Scientist: The site holds the target's only cysteine, in a loop crowded with charges. The target is an integrase DNA-binding domain-containing protein from Bacillota, and the binder is an antibody Fv.

Target: MISKRRDDKCRVLQQGEWQEPSGRYRYKYTDSLGKRKILYSWRLKEADKMPEGKRADLSLREKERKVQSLQMQGITGSNI

Starting design: VH: QVQLVQSGAEVKKPGASVKVSCKASGYTFTDGFISWVRQAPGQGLEWMGVIYVEDVRLYAQKLQGRVTMTTDTSTSTAYMELRSLRSDDTAVYYCARIPPSSSHVWGQGTTVTVSS VL: DIQMTQSPSSLSASVGDRVTITCRASEDIDEVLSWYQQKPGKAPKLLIYAAAILQTGVPSRFSGSGSGTDFTLTISSLQPEDFATYYCQQLESDRTFGQGTKLEIK

Predicted structure:
């Protein structure tokens, strides 16, 4: 049985999500035009805290939801 | 034989600083991250912060501004410095390797006593 | 900040007993909770992560359950070496510990 991929808090990462050695999260997806895209955030979820000295930003999963919403409307998520 | 070995006990006066070391062995230092936890006498565990690769740091809000966590990859050593010490900073200070799903190891602890 | 409340603060039990320790989170923490055992004078030892996953090398008499706000650690048949203090820790946000539960064995 293959174990689920987890972050440093042992939370399950969803398809396309990854945590880098710096603790930064990324999400790789293919947009409606077939282009590979990557989203980044220091936070996976909205409740996560920002690392010292990093500018405030949306969590990764908030950015994923925005991309998904734009793709449902026929707009690519290239600027999220 | 993954191991974290911490520096020895320290006695400090209020207002001073302390820097505790945590030397790692038995694994590639940059494959794991170091979290710091303290425990005042007779009390529970208190999370202090974590340091990731490239010196990305996340501190407990209570300690923000007084704590600095660093690493020296050439010696596989993590450091925690606490400044402006108070008597309620008297505690045993632990380092631990994370994430827990890998080889989960704690240092032996470093007693820091802050007294006049 | 998310507060963790453990119950009971202490308990005494006999070898062979089933023991249950609880943690309640002030907010939904999904499954992002770990359980630790600490013996006097020693560093904590991880027992369970992600609410229910047993750490490698931990005896199978230990188990965890729960999600959301209510979590339990169960020792199915208490052994003499299980005398210790037990802590939960949520990692969903600010990584706070519960206040601990001291288990004394008769």
């Amino acid at each position: 049985m293959i174990s689920k991929r987890r972050d440093d808090k042992c939370r399950v990462l969803q398809q396309g999500e990854w945590q880098e050695p710096s603790g930064r999260y990324r999400y790789k997806y293919t947009d409606s035009l077939g282009k590979r895209k990557i989203l980044y955030s220091w936070r996976l979820k909205e409740a996560d805290k920002m690392p010292e000295g990093k500018r405030a930003d949306l969590s990764l999963r908030e950015k994923e939801r925005k991309v998904q919403s734009l793709q449902m409307q026929g707009i690519t998520g290239s600027n999220i | 034989q993954v191991q974290l070995v911490q520096s020895g006990a320290e006695v400090k006066k209020p207002g001073a600083s302390v820097k505790v070391s945590c030397k790692a062995s038995g694994y590639t230092f940059t494959d794991g991250f170091i979290s710091w936890v303290r425990q005042a006498p007779g009390q529970g565990l208190e999370w202090m912060g974590v340091i990731y690769v490239e010196d990305v740091r996340l501190y407990a809000q209570k300690l923000q501004g007084r704590v600095t966590m660093t690493t020296d990859t050439s010696t596989s050593t993590a450091y925690m410095e606490l400044r402006s010490l108070r008597s309620d900073d008297t505690a045993v200070y632990y380092c631990a390797r994370i994430p827990p799903s890998s080889s989960h190891v704690w240092g032996q602890g470093t007693t820091v006593t802050v007294s006049s | 900040d998310i507060q963790m409340t453990q119950s009971p603060s202490s308990l005494s039990a006999s070898v062979g007993d089933r023991v249950t320790i609880t943690c309640r989170a002030s907010e939904d923490i999904d499954e992002v909770l770990s359980w630790y055992q600490q013996k006097p004078g020693k560093a904590p030892k991880l027992l369970i992560y992600a609410a229910a996953i047993l750490q490698t090398g931990v005896p199978s008499r230990f188990s965890g359950s729960g999600s959301g706000t209510d979590f339990t650690l169960t020792i199915s048949s208490l052994q003499p070496e299980d005398f210790a203090t037990y802590y939960c820790q949520q990692l969903e946000s600010d990584r706070t510990f519960g206040q601990g539960t001291k288990l004394e064995i008769k």

Colleague: Every structure and binding effect here is computed, not measured. Numbering runs sequentially along each chain, with H: for heavy, L: for light and no prefix for the target. The starting design is our first baseline.

Scientist: What is the verdict on H:leucine 58 to asparagine, H:serine 101 to arginine and L:glutamate 92 to aspartate?

Colleague: Detrimental, by prediction. In CDR-L3, the shorter L:Asp92 keeps the salt bridge to Lys45 but loses Arg11. H:Asn58 trades packing on Lys49 for a hydrogen bond to the Met50 backbone, and H:Arg101 reaches Arg6. Elsewhere, a backbone bond to Pro21 and a salt bridge to Glu52 disappear, so the blame may be shared.

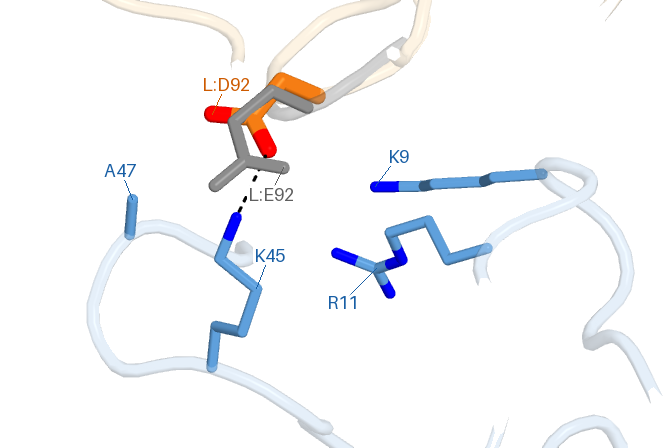
L:glutamate 92 to aspartate near Lys9, Arg11 and Lys45, with the old side chain gray, the new orange and the target blue. Dashes in these pictures mark polar contacts in a single prediction; the description keeps to bonds found in a majority of the models.

Scientist: Is binding impaired by H:arginine 57 to threonine and H:proline 100 to tryptophan?

Colleague: Yes, predicted binding is badly impaired, and no reliable complex emerges. Threonine cannot keep the CDR-H2 salt bridge to Glu52, and tryptophan adds bulk where CDR-H3 rests on Cys10, but the cause is unclear.

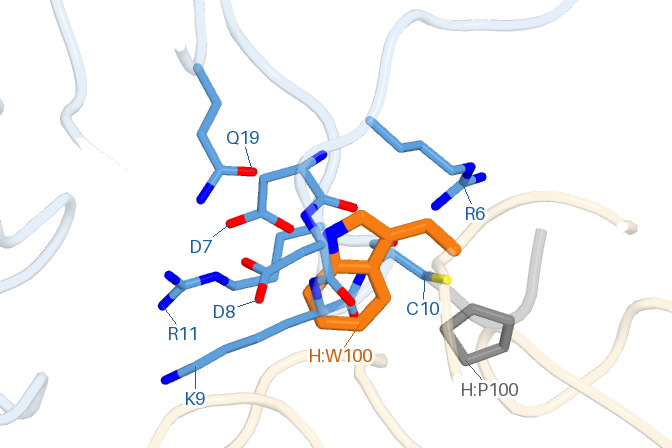
H:proline 100 to tryptophan near Asp8, Cys10 and Gln19, overlaid on the baseline pose.

Scientist: Do H:tyrosine 52 to phenylalanine and H:serine 102 to glutamine sacrifice binding strength?

Colleague: No, predicted strength is preserved, though the baseline stays. H:Phe52 loses the hydrogen bond to Asp8 but still lies against Asp8, Ser22 and Gly23, suggesting the ring matters more than the hydroxyl. Position H:102 has no lasting contact either way.

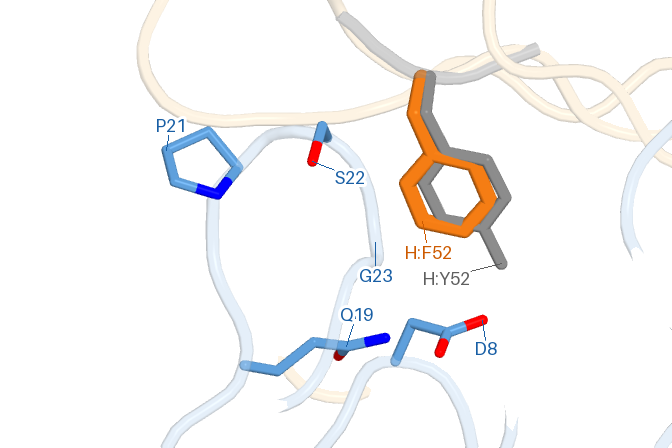
H:tyrosine 52 to phenylalanine beside Asp8, Ser22 and Gly23.

Scientist: Your verdict on H:tyrosine 52 to glutamine, H:serine 101 to threonine and L:alanine 50 to aspartate?

Colleague: Strongly detrimental in the model, which cannot place the antibody with confidence. The other two positions only graze the cysteine loop, so I suspect the missing H:52 ring.

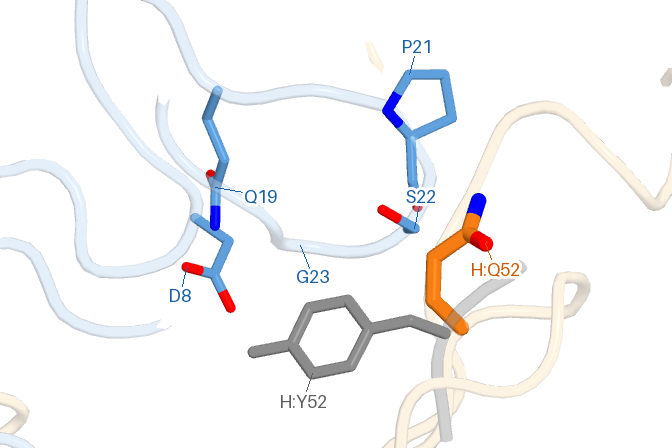
H:tyrosine 52 to glutamine near Asp8, Ser22 and Gly23, overlaid on the baseline pose.

Scientist: Is binding impaired by H:tyrosine 52 to histidine and H:leucine 58 to proline?

Colleague: Yes, severely, the prediction says, and the pose is uncertain. Histidine offers a smaller, more polar ring. Proline replaces the leucine touching Lys49 and may distort CDR-H2.

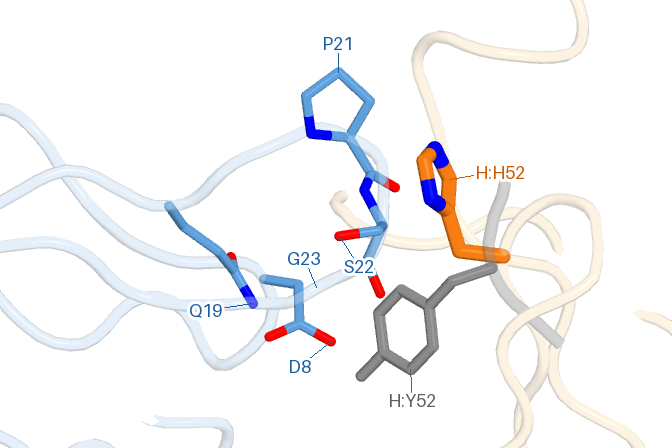
H:tyrosine 52 to histidine near Asp8, Ser22 and Gly23, overlaid on the baseline pose.

Scientist: Do H:valine 53 to histidine, H:arginine 57 to threonine and H:proline 100 to tryptophan sacrifice strength?

Colleague: No, predicted strength improves, and all three enter the baseline. H:His53 keeps the packing and backbone bond with Pro21. H:Thr57 retains only the backbone bond to Glu52, which gains a hydrogen bond from framework H:Gln64. H:Trp100 just brushes Cys10. The last two mutations fared badly as a pair, so histidine makes the difference here, though its contacts don't show why.

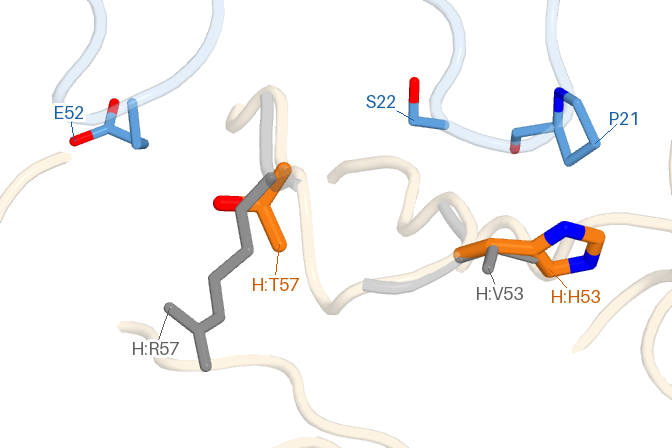
H:valine 53 to histidine and H:arginine 57 to threonine, with Pro21, Ser22 and Glu52.

Scientist: The verdict on H:histidine 53 to tyrosine, H:valine 56 to tyrosine and H:serine 101 to alanine?

Colleague: Predicted to be very detrimental, with no dependable pose. The baseline's H:Val56 sits against Trp42, Pro51 and Lys54, and H:His53 against Pro21. Two tyrosines may overcrowd those surfaces.

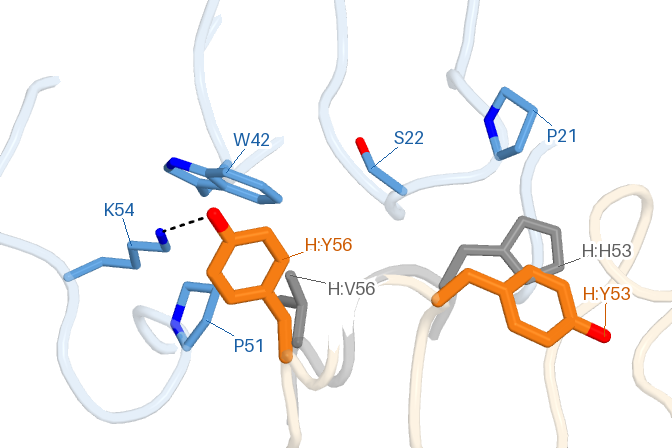
H:valine 56 to tyrosine and H:histidine 53 to tyrosine, near Pro21, Trp42 and Pro51.

Scientist: Is binding impaired by H:tyrosine 52 to tryptophan, H:leucine 58 to histidine and L:leucine 91 to proline?

Colleague: Yes, it is expected to weaken. H:Trp52 reproduces tyrosine's contacts, and L:Pro91 still holds Lys9. H:His58 keeps Lys49 but loses Pro51, perhaps a cost of replacing a hydrophobic side chain.

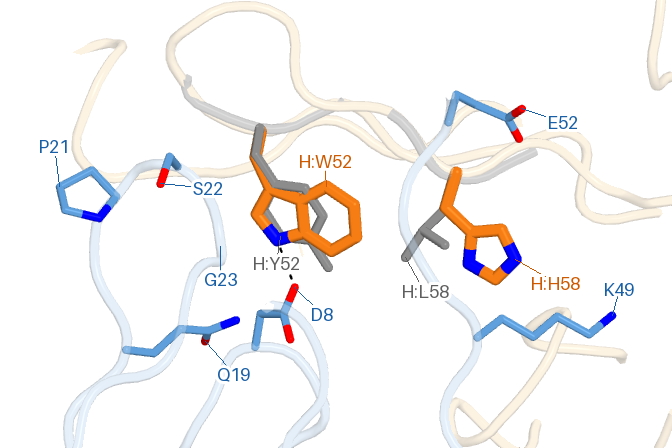
H:tyrosine 52 to tryptophan and H:leucine 58 to histidine, near Asp8, Ser22 and Lys49.

Scientist: Do H:tyrosine 52 to phenylalanine and H:isoleucine 98 to arginine sacrifice strength?

Colleague: No, modelled strength improves, and both join the baseline. H:Phe52 again gives up the hydrogen bond to Asp8, and H:Arg98, like the isoleucine, makes only glancing contact. But H:Trp100 now settles against Asp8, Gln19 and Pro21, so the gain may be indirect.

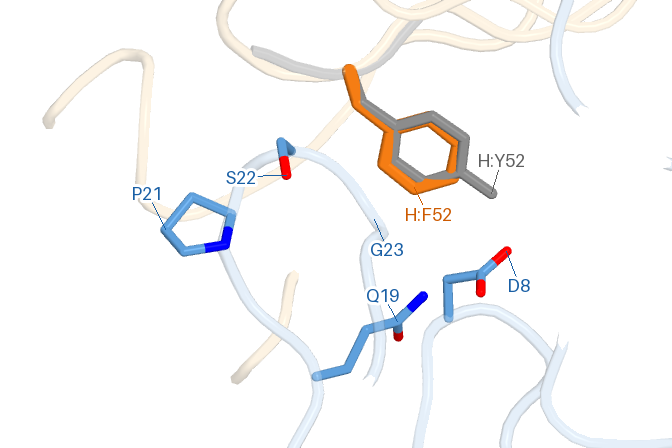
H:tyrosine 52 to phenylalanine among Asp8, Gln19, Pro21, Ser22 and Gly23.

Scientist: The verdict on H:arginine 98 to threonine, L:tyrosine 49 to serine and L:arginine 95 to proline?

Colleague: Heavily detrimental, as computed. L:Pro95 loses the salt bridge to Asp8 and the packing on Lys9. L:Ser49 hardly reaches Cys10, which tyrosine covered. H:Thr98 drops out of contact, and H:Trp100 leaves Gln19 and Pro21. Any of these could contribute.

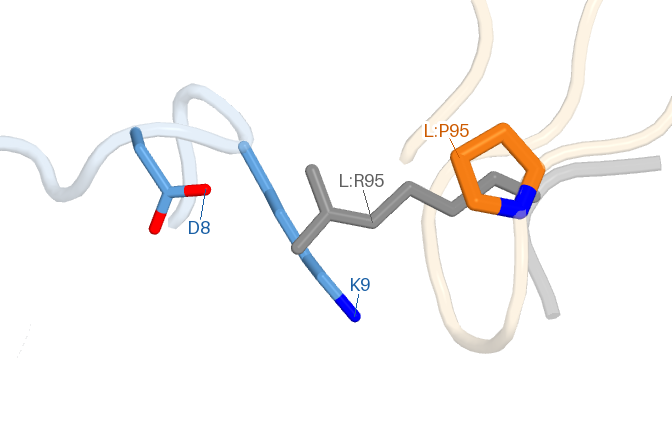
L:arginine 95 to proline beside Asp8 and Lys9.

Scientist: Is binding impaired by H:leucine 58 to proline and L:glutamate 92 to glutamine?

Colleague: Yes, greatly, by prediction, with no trustworthy pose. Glutamine lacks the charge that pairs with Lys45, and proline again displaces the leucine, which in this baseline spans Lys49, Met50 and Pro51.

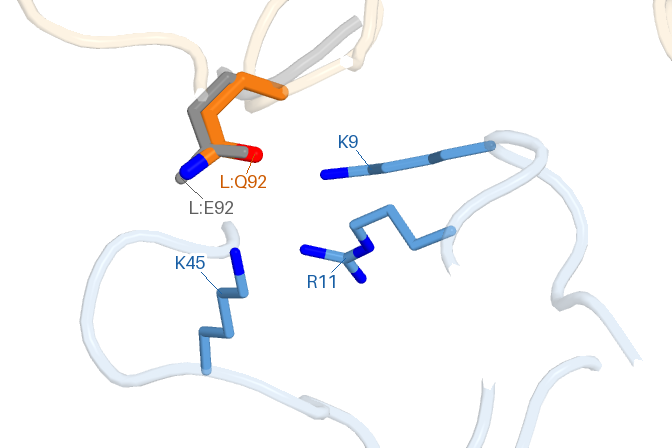
L:glutamate 92 to glutamine near Lys9, Arg11 and Lys45, overlaid on the baseline pose.

Scientist: Do H:phenylalanine 52 to leucine and L:leucine 91 to alanine sacrifice strength?

Colleague: Yes, much of the predicted strength goes, and the placement is uncertain. Leucine has no flat ring for Ser22 and Gly23, and alanine offers Lys9 little surface. Either could be responsible.

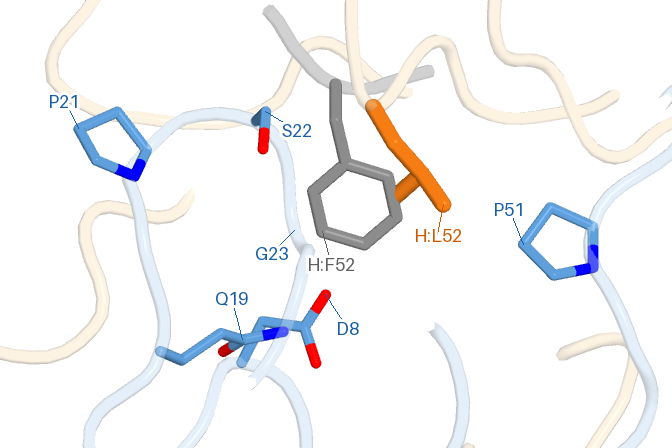
H:phenylalanine 52 to leucine near Asp8, Ser22 and Gly23.

Scientist: Your verdict on H:arginine 98 to valine and L:glutamate 92 to aspartate?

Colleague: Sharply detrimental in the prediction. L:Asp92 keeps its backbone bond to Lys9, but loses Lys45 and sits near the like-charged Asp48. H:Val98 merely grazes Asp8, and H:Trp100 loses its packing. Both replacements of H:Arg98 coincide with the tryptophan slipping, hinting that arginine supports it.

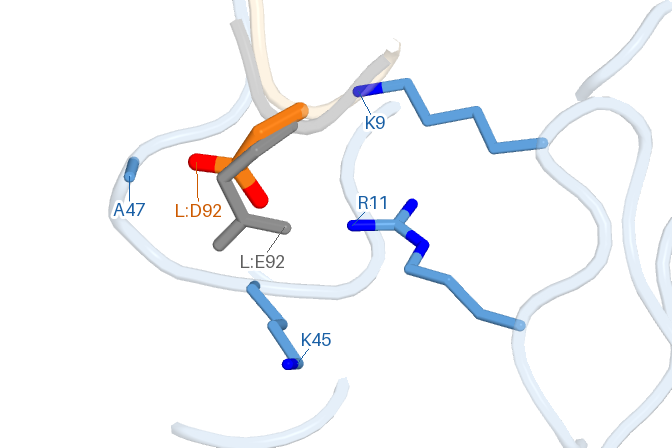
L:glutamate 92 to aspartate near Lys9, Arg11 and Lys45.

Scientist: Is binding impaired by H:phenylalanine 33 to tryptophan and H:phenylalanine 52 to tyrosine?

Colleague: Yes, computed binding is impaired. H:Tyr52 restores the hydrogen bond to Asp8, and in CDR-H1, H:Trp33 touches Asp8 as phenylalanine does. The contacts don't explain the decline.

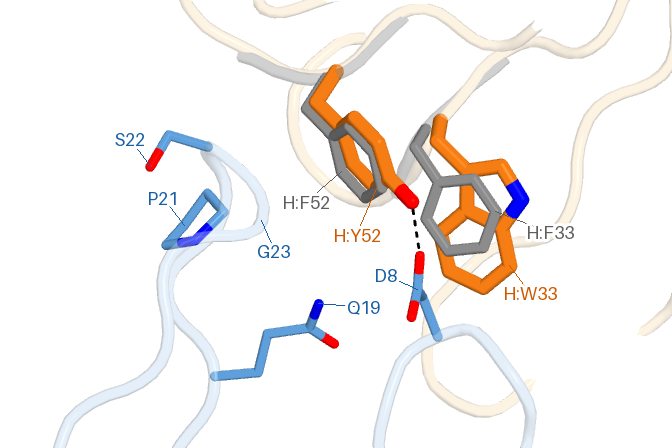
H:phenylalanine 52 to tyrosine and H:phenylalanine 33 to tryptophan, near Asp8, Pro21 and Ser22.

Scientist: Do H:phenylalanine 33 to glycine, H:valine 56 to proline and H:leucine 58 to methionine sacrifice strength?

Colleague: Yes, the predicted loss is large, and no convincing complex forms. Glycine removes a ring from Asp8, while the other two alter the hydrophobic pair covering Trp42 and Pro51. Their effects can't be separated.

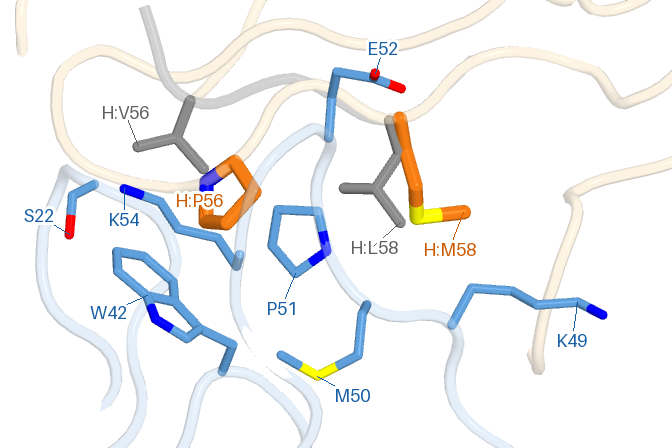
H:valine 56 to proline and H:leucine 58 to methionine near Trp42, Lys49 and Pro51, overlaid on the baseline pose.

Scientist: The verdict on H:serine 102 to glutamine and L:serine 93 to glycine?

Colleague: Beneficial, by prediction, and both are kept. Neither new residue has a stable target contact, and L:Ser93 only skimmed Lys9 and Lys49. However, Lys49 gains a salt bridge from L:Asp94 and a backbone hydrogen bond from H:Tyr59. Glycine may let CDR-L3 adjust, though it isn't tested alone.

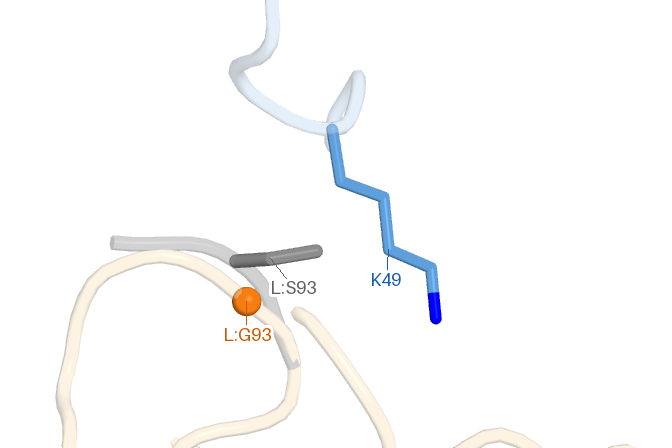
L:serine 93 to glycine near Lys49.

Scientist: Which design is best overall?

Colleague: That mutant, predicted to bind far better than the start, with a confidently modelled interface. It carries H:Phe52, H:His53, H:Thr57, H:Arg98, H:Trp100, H:Gln102 and L:Gly93.

Final design: VH: QVQLVQSGAEVKKPGASVKVSCKASGYTFTDGFISWVRQAPGQGLEWMGVIFHEDVTLYAQKLQGRVTMTTDTSTSTAYMELRSLRSDDTAVYYCARRPWSQSHVWGQGTTVTVSS VL: DIQMTQSPSSLSASVGDRVTITCRASEDIDEVLSWYQQKPGKAPKLLIYAAAILQTGVPSRFSGSGSGTDFTLTISSLQPEDFATYYCQQLEGDRTFGQGTKLEIK

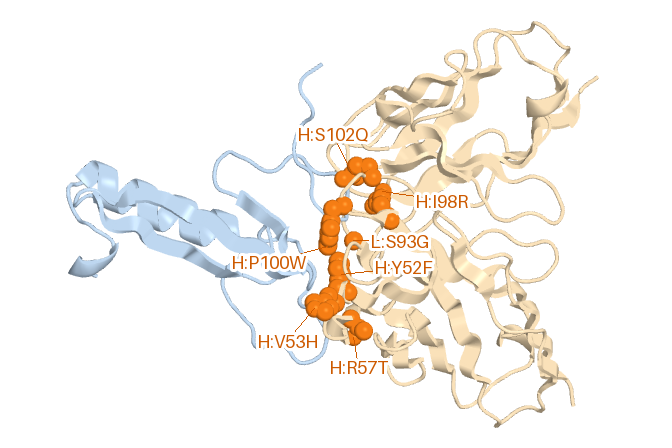
The final complex, target pale blue and binder pale orange, with changed side chains as orange spheres.

Scientist: So what does this target want from a binder?

Colleague: The predictions favor aromatic rings around Asp8 and the Gln19 to Gly23 stretch: H:Phe33, H:Phe52, H:His53 and H:Trp100, the last apparently supported by H:Arg98. They favor aliphatic H:Val56 and H:Leu58 over Trp42, Lys49 and Pro51, and hydrogen bonds to Glu52 from H:Gln64 and the H:57 backbone.

On the light chain, they favor L:Leu91 against Lys9, L:Tyr49 against Cys10, and matched charges: L:Arg95 for Asp8, L:Glu92 for Arg11 and Lys45, and L:Asp94 for Lys49.

They disfavor small or nonaromatic residues at H:52, proline at H:56 or H:58, and shortening or neutralizing L:Glu92, though each of those comes bundled with other mutations.